Client: The target is the dinitrogenase iron-molybdenum cofactor biosynthesis domain-containing protein from Eubacteriales.

Target sequence: MKIAIPYADGLVFQHFNEASLFKIYTVDDFDILSSGLVTISQGTPAQTAESLREQGVNVVICGNIGVASLLNLQDAKIQVMGGAYGEADAQVESFLNGQLHFETKESRREQKDGESNGNVSACGSTQCF

Starting minibinder: QSELEILEEIAEEILEEEFGDYIDYIYEADAEAQEDDDYEAYNFQFDMRKASKSIRAKLQALGIKISENTIYLFLLNLLIKKARKKKQ

Modelled complex:
């Protein structure tokens, strides 16, 4: 799964429609596998959404986002997590931790039956989501 | 009486009471195929975060644990669905 954040100096850049720099995270279950900076050519909301879709992005975490951008991302099958601010890495971790609550309330013992080397597969570790 | 049905009930009420203007903005933007963002729409994302925190607190009082991020995604998808349903 790939998560994109409009990015400036470690932080969530607050104006999605003006963003050209994105930090794209490749995540597996609840771990960040890799991340990198990608420049997306500025254009219309439709062009930006298409570029993110071509990058394989599934989720956008952002602060402010306008309706045209929101609808184009939704139409490209990209989930939008707006109203975020602060450290981009922390927002990704918060998003991944937020998925843990569907399966179990006991939580976050970090007792994963994770596979080796940190590439955590979805082997029934839903309680860790 | 599933947890998601309870969430949906609370979310519907809040969207109808507090987010009607945003539903109208989204409806008009979608209907007119707006190419540029409307600056007023920037504010509703943070209002939805505030609503998501409120909903989470209500659910916790009922013994239901659903994350704030899951509630936010549910609320956003429901908001868009309501705006597009008006389109007919």
């Amino acid at each position: 799964m790939k998560i994109a954040i409009p990015y400036a100096d470690g932080l969530v850049f607050q104006h999605f429609n003006e963003a050209s720099l994105f930090k794209i995270y490749t995540v597996d279950d609840f771990d960040i596998l890799s991340s990198g900076l990608v420049t997306i050519s500025q254009g219309t909301p439709a062009q930006t959404a298409e570029s993110l879709r071509e990058q394989g992005v599934n989720v956008v975490i952002c602060g402010n986002i306008g309706v045209a951008s929101l609808l184009n991302l939704q139409d490209a099958k990209i989930q939008v997590m707006g109203g975020a601010y602060g450290e981009a890495d922390a927002q990704v971790e918060s998003f991944l931790n937020g998925q843990l609550h569907f399966e179990t309330k006991e939580s976050r013992r970090e007792q994963k039956d994770g596979e080796s080397n940190g590439n955590v597969s979805a082997c029934g570790s839903t309680q860790c989501f | 009486q599933s947890e998601l049905e309870i969430l949906e009930e609370i979310a519907e009420e809040i969207l109808e009471e507090e987010f009607g203007d945003y539903i109208d903005y989204i409806y008009e933007a979608d209907a007119e195929a707006q190419e540029d963002d409307d600056y007023e729409a920037y504010n509703f994302q943070f209002d939805m975060r505030k609503a998501s925190k409120s909903i989470r607190a209500k659910l916790q009082a009922l013994g239901i644990k659903i994350s704030e991020n899951t509630i936010y995604l549910f609320l956003l998808n429901l908001l868009i669905k309501k705006a597009r349903k008006k389109k007919q």

All structures and changes in binding discussed here are computed, and none has been checked by measurement.

In round one, what does D36A+S67G do?

Consultant: Both are binder loop residues: Asp36 grazes the target's Ala68, and Ser67 hydrogen-bonds to the backbone of its Gly98. Predicted binding is about unchanged, so the starting design remains the running best. Ala36 has no lasting contact and Gly67 only brushes target Phe102, suggesting that the serine's bond is dispensable.

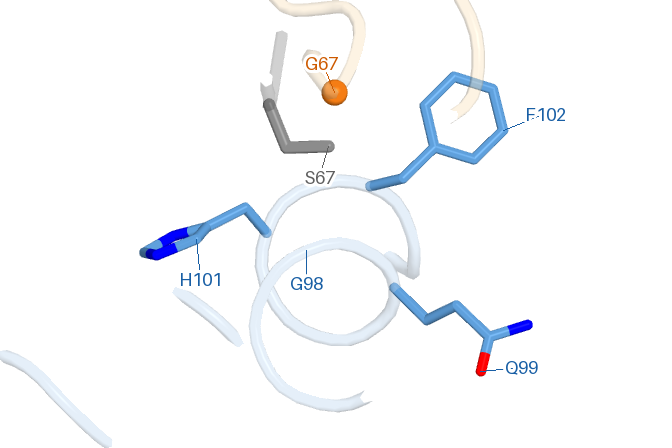
S67G beside target Gly98 and Phe102, with the old side chain gray, the new one orange and target residues blue. Only one of the repeated predictions is pictured each time, with dashes for its possible hydrogen bonds; some don't hold up in repeat predictions, and the text doesn't count them.

Client: What about Q34F?

Consultant: Gln34, in the binder's first loop, skims target Ala68. The variant is level by the score and is not kept. Phenylalanine also just skims Ala68, while binder Asp36 takes over some of Asp37's contacts. The ring apparently finds nowhere to bury itself.

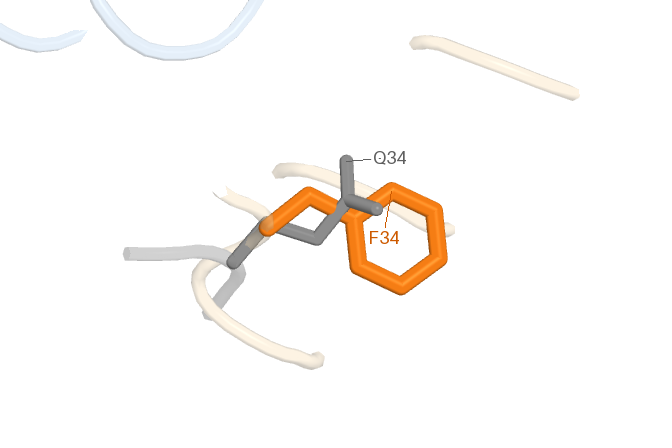
Q34F, with no target residue close enough to draw.

Client: And R49V+N69G?

Consultant: Arg49, in the binder's second helix, bonds to the backbone of target Gly82 and lies against Gly83. Asn69, in the third, touches target Met81 and bonds to the Ser94 backbone. The pair is expected neither to help nor to hurt, and is set aside. The binder repositions and both smaller residues make only glancing contact, so neither original side chain seems essential here.

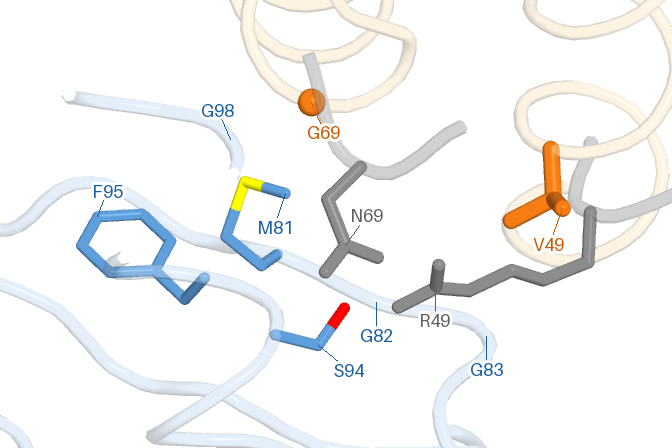
R49V+N69G near target Met81, Gly82, Gly83 and Ser94.

Client: How does I26E+Y72R fare?

Consultant: Ile26, in the binder's first helix, rests on target Val67 and Leu71. Tyr72, in the third, covers target Met81 and Gly82 and bonds to the latter's backbone. This is expected to be a far weaker binder, and we drop it. No reliable placement emerges. Putting charges against nonpolar surface is a plausible cause, though the blame cannot be divided.

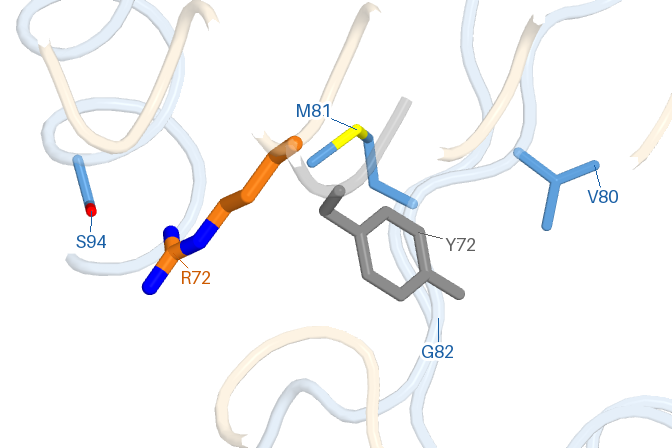
Y72R laid onto the earlier design's pose, by target Val80, Met81 and Gly82.

Client: What happens with I26W+I80Q?

Consultant: Ile26 touches target Val67 and Leu71, and Ile80, in the third helix, meets target Leu70, Leu71 and Gln74. The combination is predicted to weaken binding greatly and is discarded. Trp26 adds contact with Leu70, but Gln80 leaves the leucines and hydrogen-bonds to Gln74. The binder moves, and its Asp30 and Asp37 lose contacts. Either tryptophan's bulk or glutamine's polarity could be responsible.

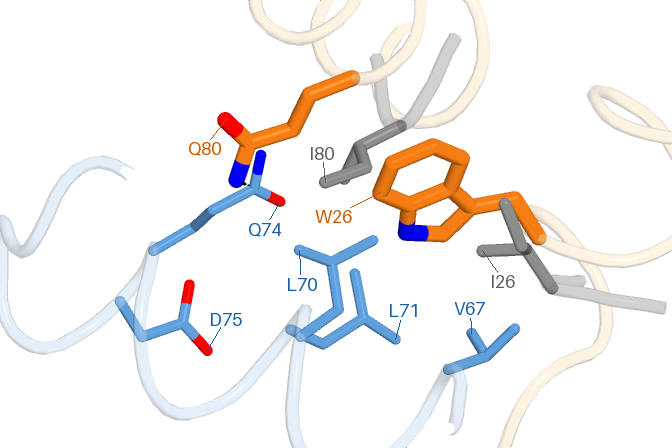
I26W+I80Q around target Val67, Leu70, Leu71 and Gln74.

Client: Does R56Q+I66M change anything?

Consultant: Arg56, in the second helix, has no stable target contact, and loop residue Ile66 brushes target Phe102. The score is essentially unmoved, so the start stays. Neither replacement engages the target, as might be expected at peripheral positions.

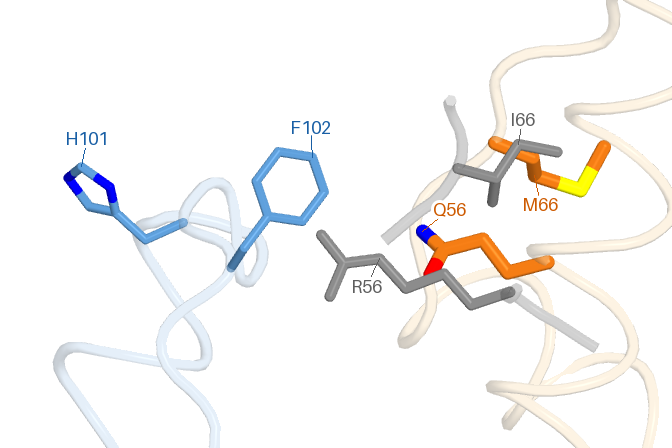
R56Q+I66M, with target His101 and Phe102.

Client: What does F46Y do?

Consultant: Phe46, in the second helix, sits against target Gly63, Asn64 and Gly83. The mutation is predicted to strengthen binding, and it joins the running best. Yet Tyr46 holds no consistent contact. The binder settles differently, with its Asp36 replacing Asp37 along the target backbone around Gly66, and its Asp30 nearing the like charge of target Asp75. Any benefit seems indirect, and the contacts do not explain it.

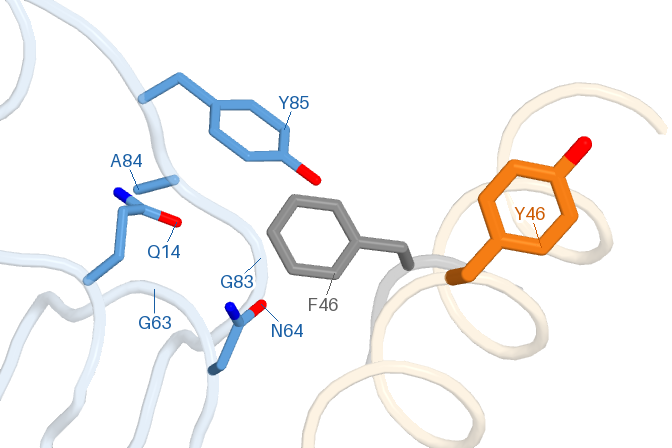
F46Y near target Gly63, Asn64 and Gly83.

Client: And D36V+I80Q on that design?

Consultant: Binder Asp36 now hydrogen-bonds along the target backbone from Gly66 to Ser69, and to the Ser69 side chain. Ile80 touches target Leu71 and Gln74. The variant is far inferior by the score and goes no further. In an altered pose, Gln80 keeps those neighbors, but Val36 only grazes target Asn17 and Gly66. Backbone amides at the start of a helix suit a carboxylate, which valine cannot imitate. Still, I80Q appears in both this setback and the earlier one, so it may contribute.

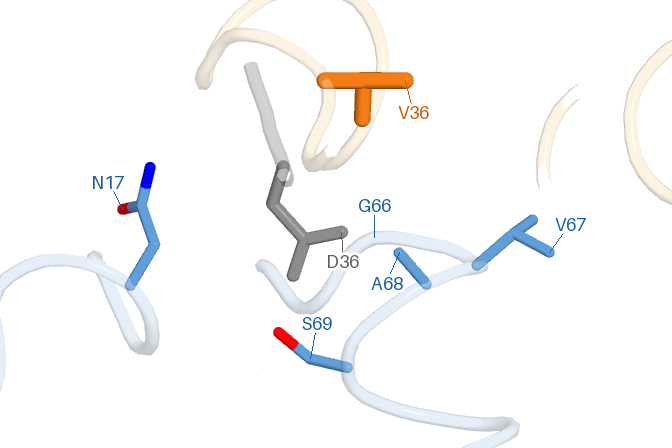
D36V beside target Asn17 and the stretch from Gly66 to Ser69.

Client: What about K65R+N69Y?

Consultant: Lys65, in a binder loop, has no regular partner, while Asn69 touches target Met81 and bonds to Ser94. Together the mutations are expected to hurt, so they are left out. Arg65 skims target Asn119, and Tyr69 lies against Met81, Ser94 and Phe95 without the hydrogen bond. Binder Asp38 also loses its bond to target Asn17. The added ring contact may not repay these losses.

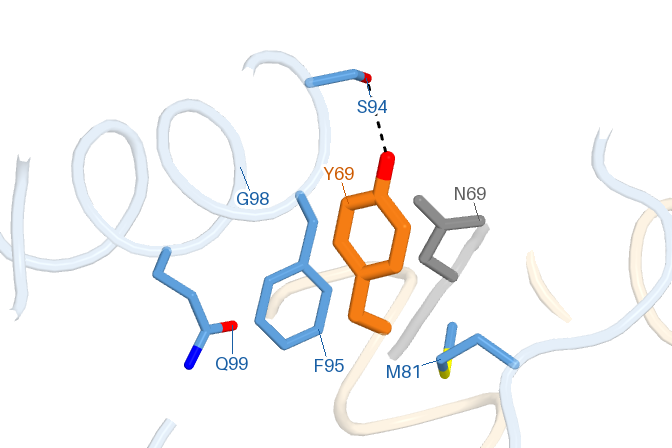
N69Y among target Met81, Ser94 and Phe95.

Client: How does E35D+D37E turn out?

Consultant: In the first loop, Glu35 only brushes target Pro45 and Ala68, and Asp37 now has no firm contact. This is expected to be a stronger binder, and it becomes the running best. With the binder reseated, Asp35 bonds to the backbone of target Ala68 and Ser69 and to the Ser69 side chain, much as Asp36 did. Glu37 bonds to target His15 and the backbone of Phe16 and Asn17. Both charges are retained, so side-chain reach probably matters, though neither mutation is tested alone.

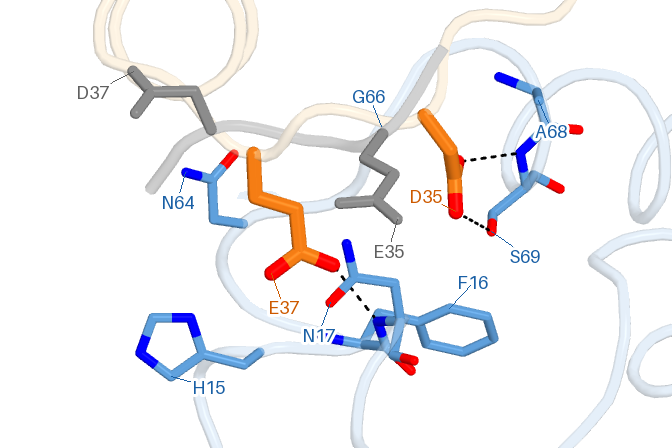
E35D+D37E, with the old binder laid onto the new pose, near target His15, Asn17, Ala68 and Ser69.

Client: What does Y22F do?

Consultant: Tyr22, in the first helix, makes no sustained contact with the target. Removing its hydroxyl is predicted to weaken binding sharply, so tyrosine stays. Phe22 makes no such contact either, but the binder moves and its Glu37 loses hold of target Asn64's hydrogen bond and of Ile65. The hydroxyl might support the binder's own fold; the contacts leave the size of the effect unexplained.

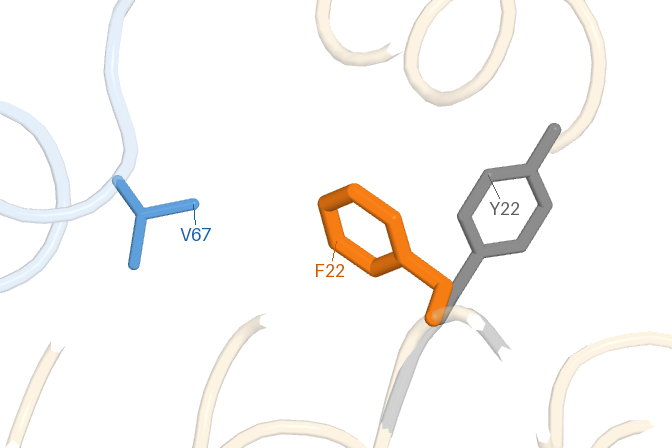
Y22F, with the old binder laid onto the new pose, and target Val67.

Client: And E37Y?

Consultant: Binder Glu37 bonds to target His15, Phe16, Asn17 and Asn64 and touches Ile65. By the score, the replacement is greatly inferior, and we keep glutamate. Tyr37 still meets His15, Asn17 and Asn64 but forms no hydrogen bonds, and binder Gln34 and Asp35 lose backbone bonds as the pose changes. This polar site appears to need acceptors such as carboxylate oxygens, which ring contact does not replace.

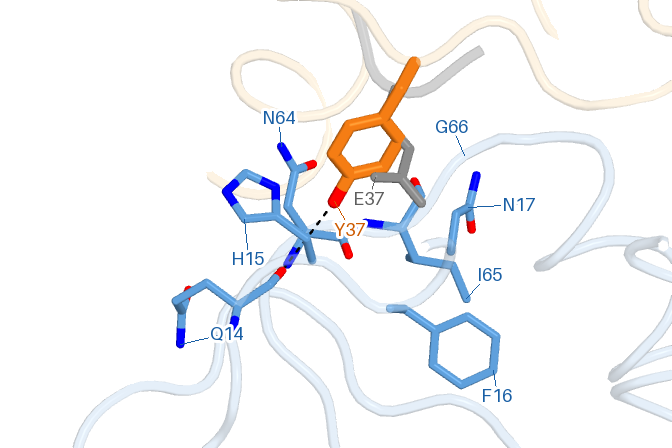
E37Y, with the old binder laid onto the new pose, by target His15, Phe16, Asn17 and Asn64.

Client: What happens with R84D?

Consultant: Arg84, in the third helix, forms a salt bridge with target Asp75. Reversing the charge is expected to hurt, and the running best stands. Asp84 finds no partner, and the binder slides, taking its Asp30 off target Leu71. The lost attraction is the likely cause.

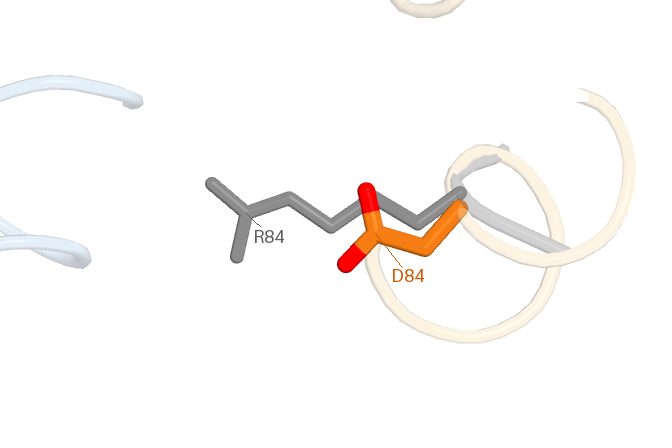
R84D, with the old binder laid onto the new pose and no target residue close enough to draw.

Client: What about N69L+L76R?

Consultant: Both lie in the third helix. Asn69 touches target Met81 and Phe95 and bonds to the Phe95 backbone, while Leu76 nestles against target Leu70 and Val80. A much weaker binder is expected, so neither is kept. The complex has no trustworthy predicted arrangement. Arginine in a hydrophobic patch is the natural suspect, but N69L cannot be cleared.

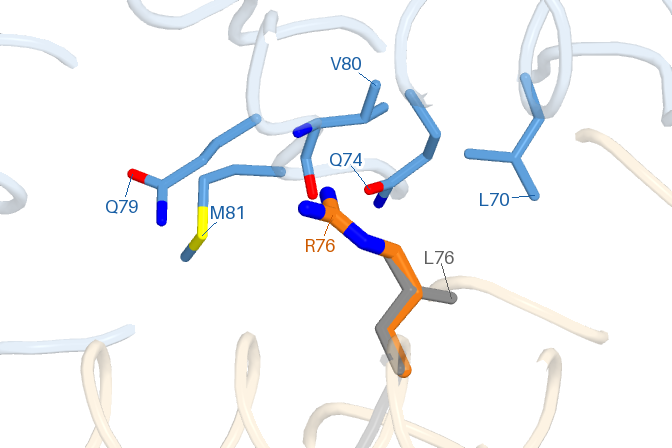
L76R laid onto the earlier design's pose, near target Leu70 and Val80.

Client: How does Y46H fare?

Consultant: Binder Tyr46 has no persistent target contact. The histidine variant is inferior by the score and is not adopted. His46 has none either, although the pose changes. Tyrosine thus outranks both phenylalanine and histidine, for reasons the contacts do not reveal.

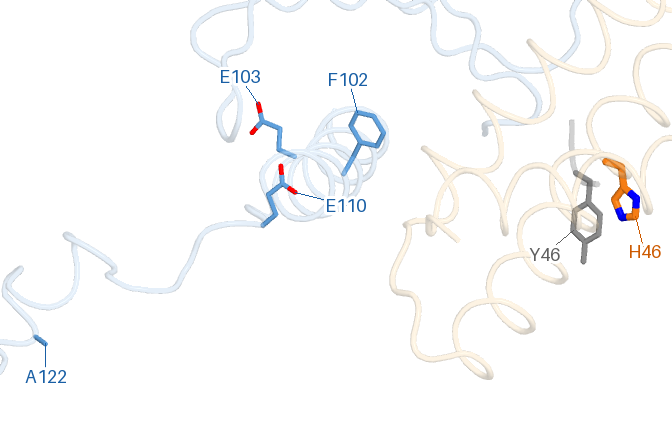
Y46H, with target Phe102, Glu103, Glu110 and Ala122.

Client: And D21A?

Consultant: Asp21, in the first helix, does not engage the target. Predicted binding stays about the same, as does the running best. Ala21 is equally uninvolved, and a new contact between binder Lys65 and target His101 brings no evident gain.

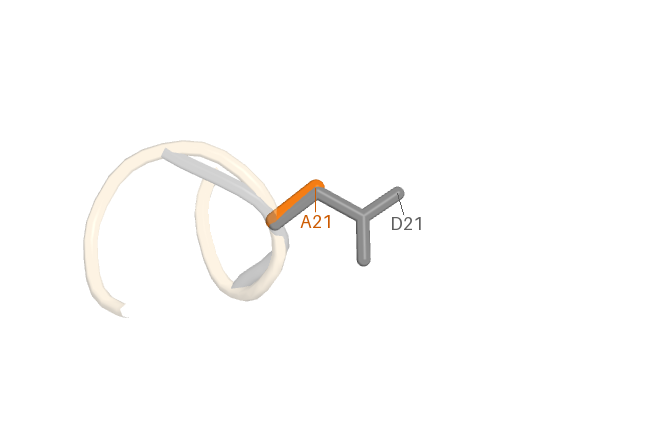
D21A, with the old binder laid onto the new pose and no target residue close enough to draw.

Client: What does D35L+L73Y do?

Consultant: Binder Asp35 bonds to target Asn17, Ala68 and Ser69, and Leu73, in the third helix, leans on target Gln79 and Met81. The pair is predicted to weaken binding substantially and is dropped. Leu35 comes away from the target, Tyr73 retains only Gln79, and the displaced binder loses Glu37's bond to target His15. Losing the loop's carboxylate probably matters, though the larger residue at 73 may share responsibility.

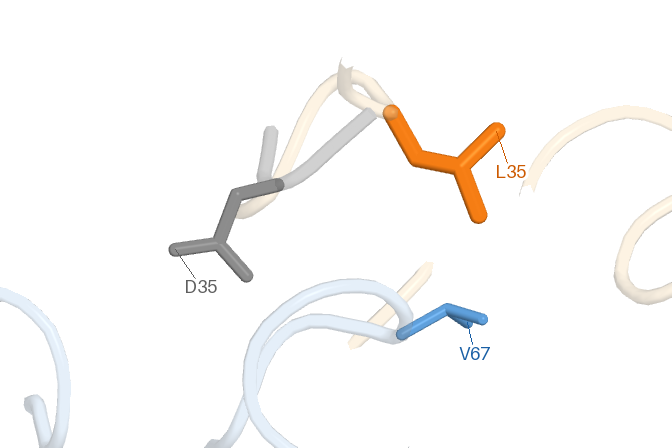
D35L, with the old binder laid onto the new pose, and target Val67.

Client: What about Q45Y+N69P?

Consultant: Gln45, in the second helix, bonds to the backbone of target Gly82 and touches Gly83. Asn69 meets target Met81 and Phe95 and bonds to the Phe95 backbone. The variant is superior by the score and becomes the running best. In an adjusted pose, Tyr45 bonds to the target's Ile65 backbone and lies against Ile65 and Gly82. Pro69 contacts target Met81, Phe95, Gly98, Gln99 and Leu100. Tyrosine offers both a flat ring and a hydroxyl, and proline can suit a helix's first turn, but their contributions cannot be separated.

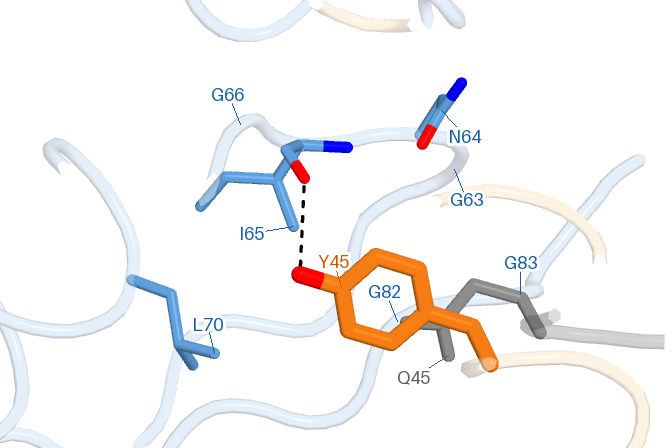
Q45Y near target Ile65, Gly82 and Gly83.

Client: Which design is best overall?

Consultant: The one carrying E35D+D37E+Q45Y+F46Y+N69P. It is far superior to the start by the score, and its interface is predicted with confidence.

Final sequence: QSELEILEEIAEEILEEEFGDYIDYIYEADAEAQDDEDYEAYNFYYDMRKASKSIRAKLQALGIKISEPTIYLFLLNLLIKKARKKKQ

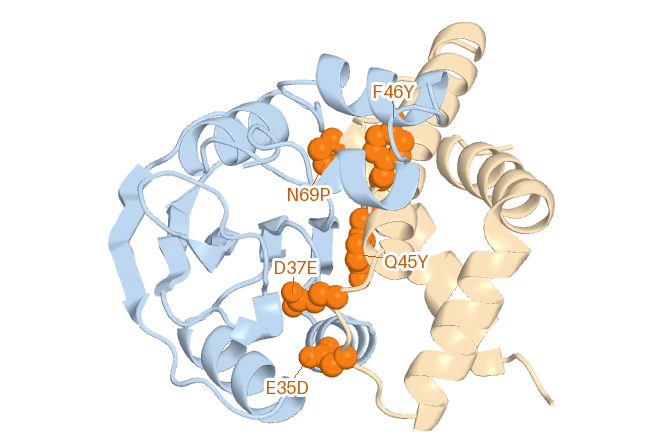
The final complex, with the target pale blue, the binder pale orange and side chains that differ from the start as orange spheres.

Client: So what does this target want from a binder?

Consultant: The predictions favor a binder loop with well-placed carboxylates: Asp35 by target Ala68 and Ser69, and Glu37 by target His15 through Asn17. They also favor nonpolar side chains at binder positions 26, 73, 76 and 80, facing target Val67, Leu70, Leu71 and Met81, with Tyr72 over Met81 and Gly82, although that evidence comes from paired mutations. Binder Arg84 supplies a positive charge for target Asp75. Tyr45 and Pro69 are favored together, and tyrosine is preferred at 22 and 46 despite lacking stable target contact.

The predictions argue against replacing the loop's engaged acids with hydrophobic or aromatic residues, putting charged or polar side chains on the nonpolar patches, and reversing the charge at 84. Even a residue that seems clear of the target may affect how the binder sits.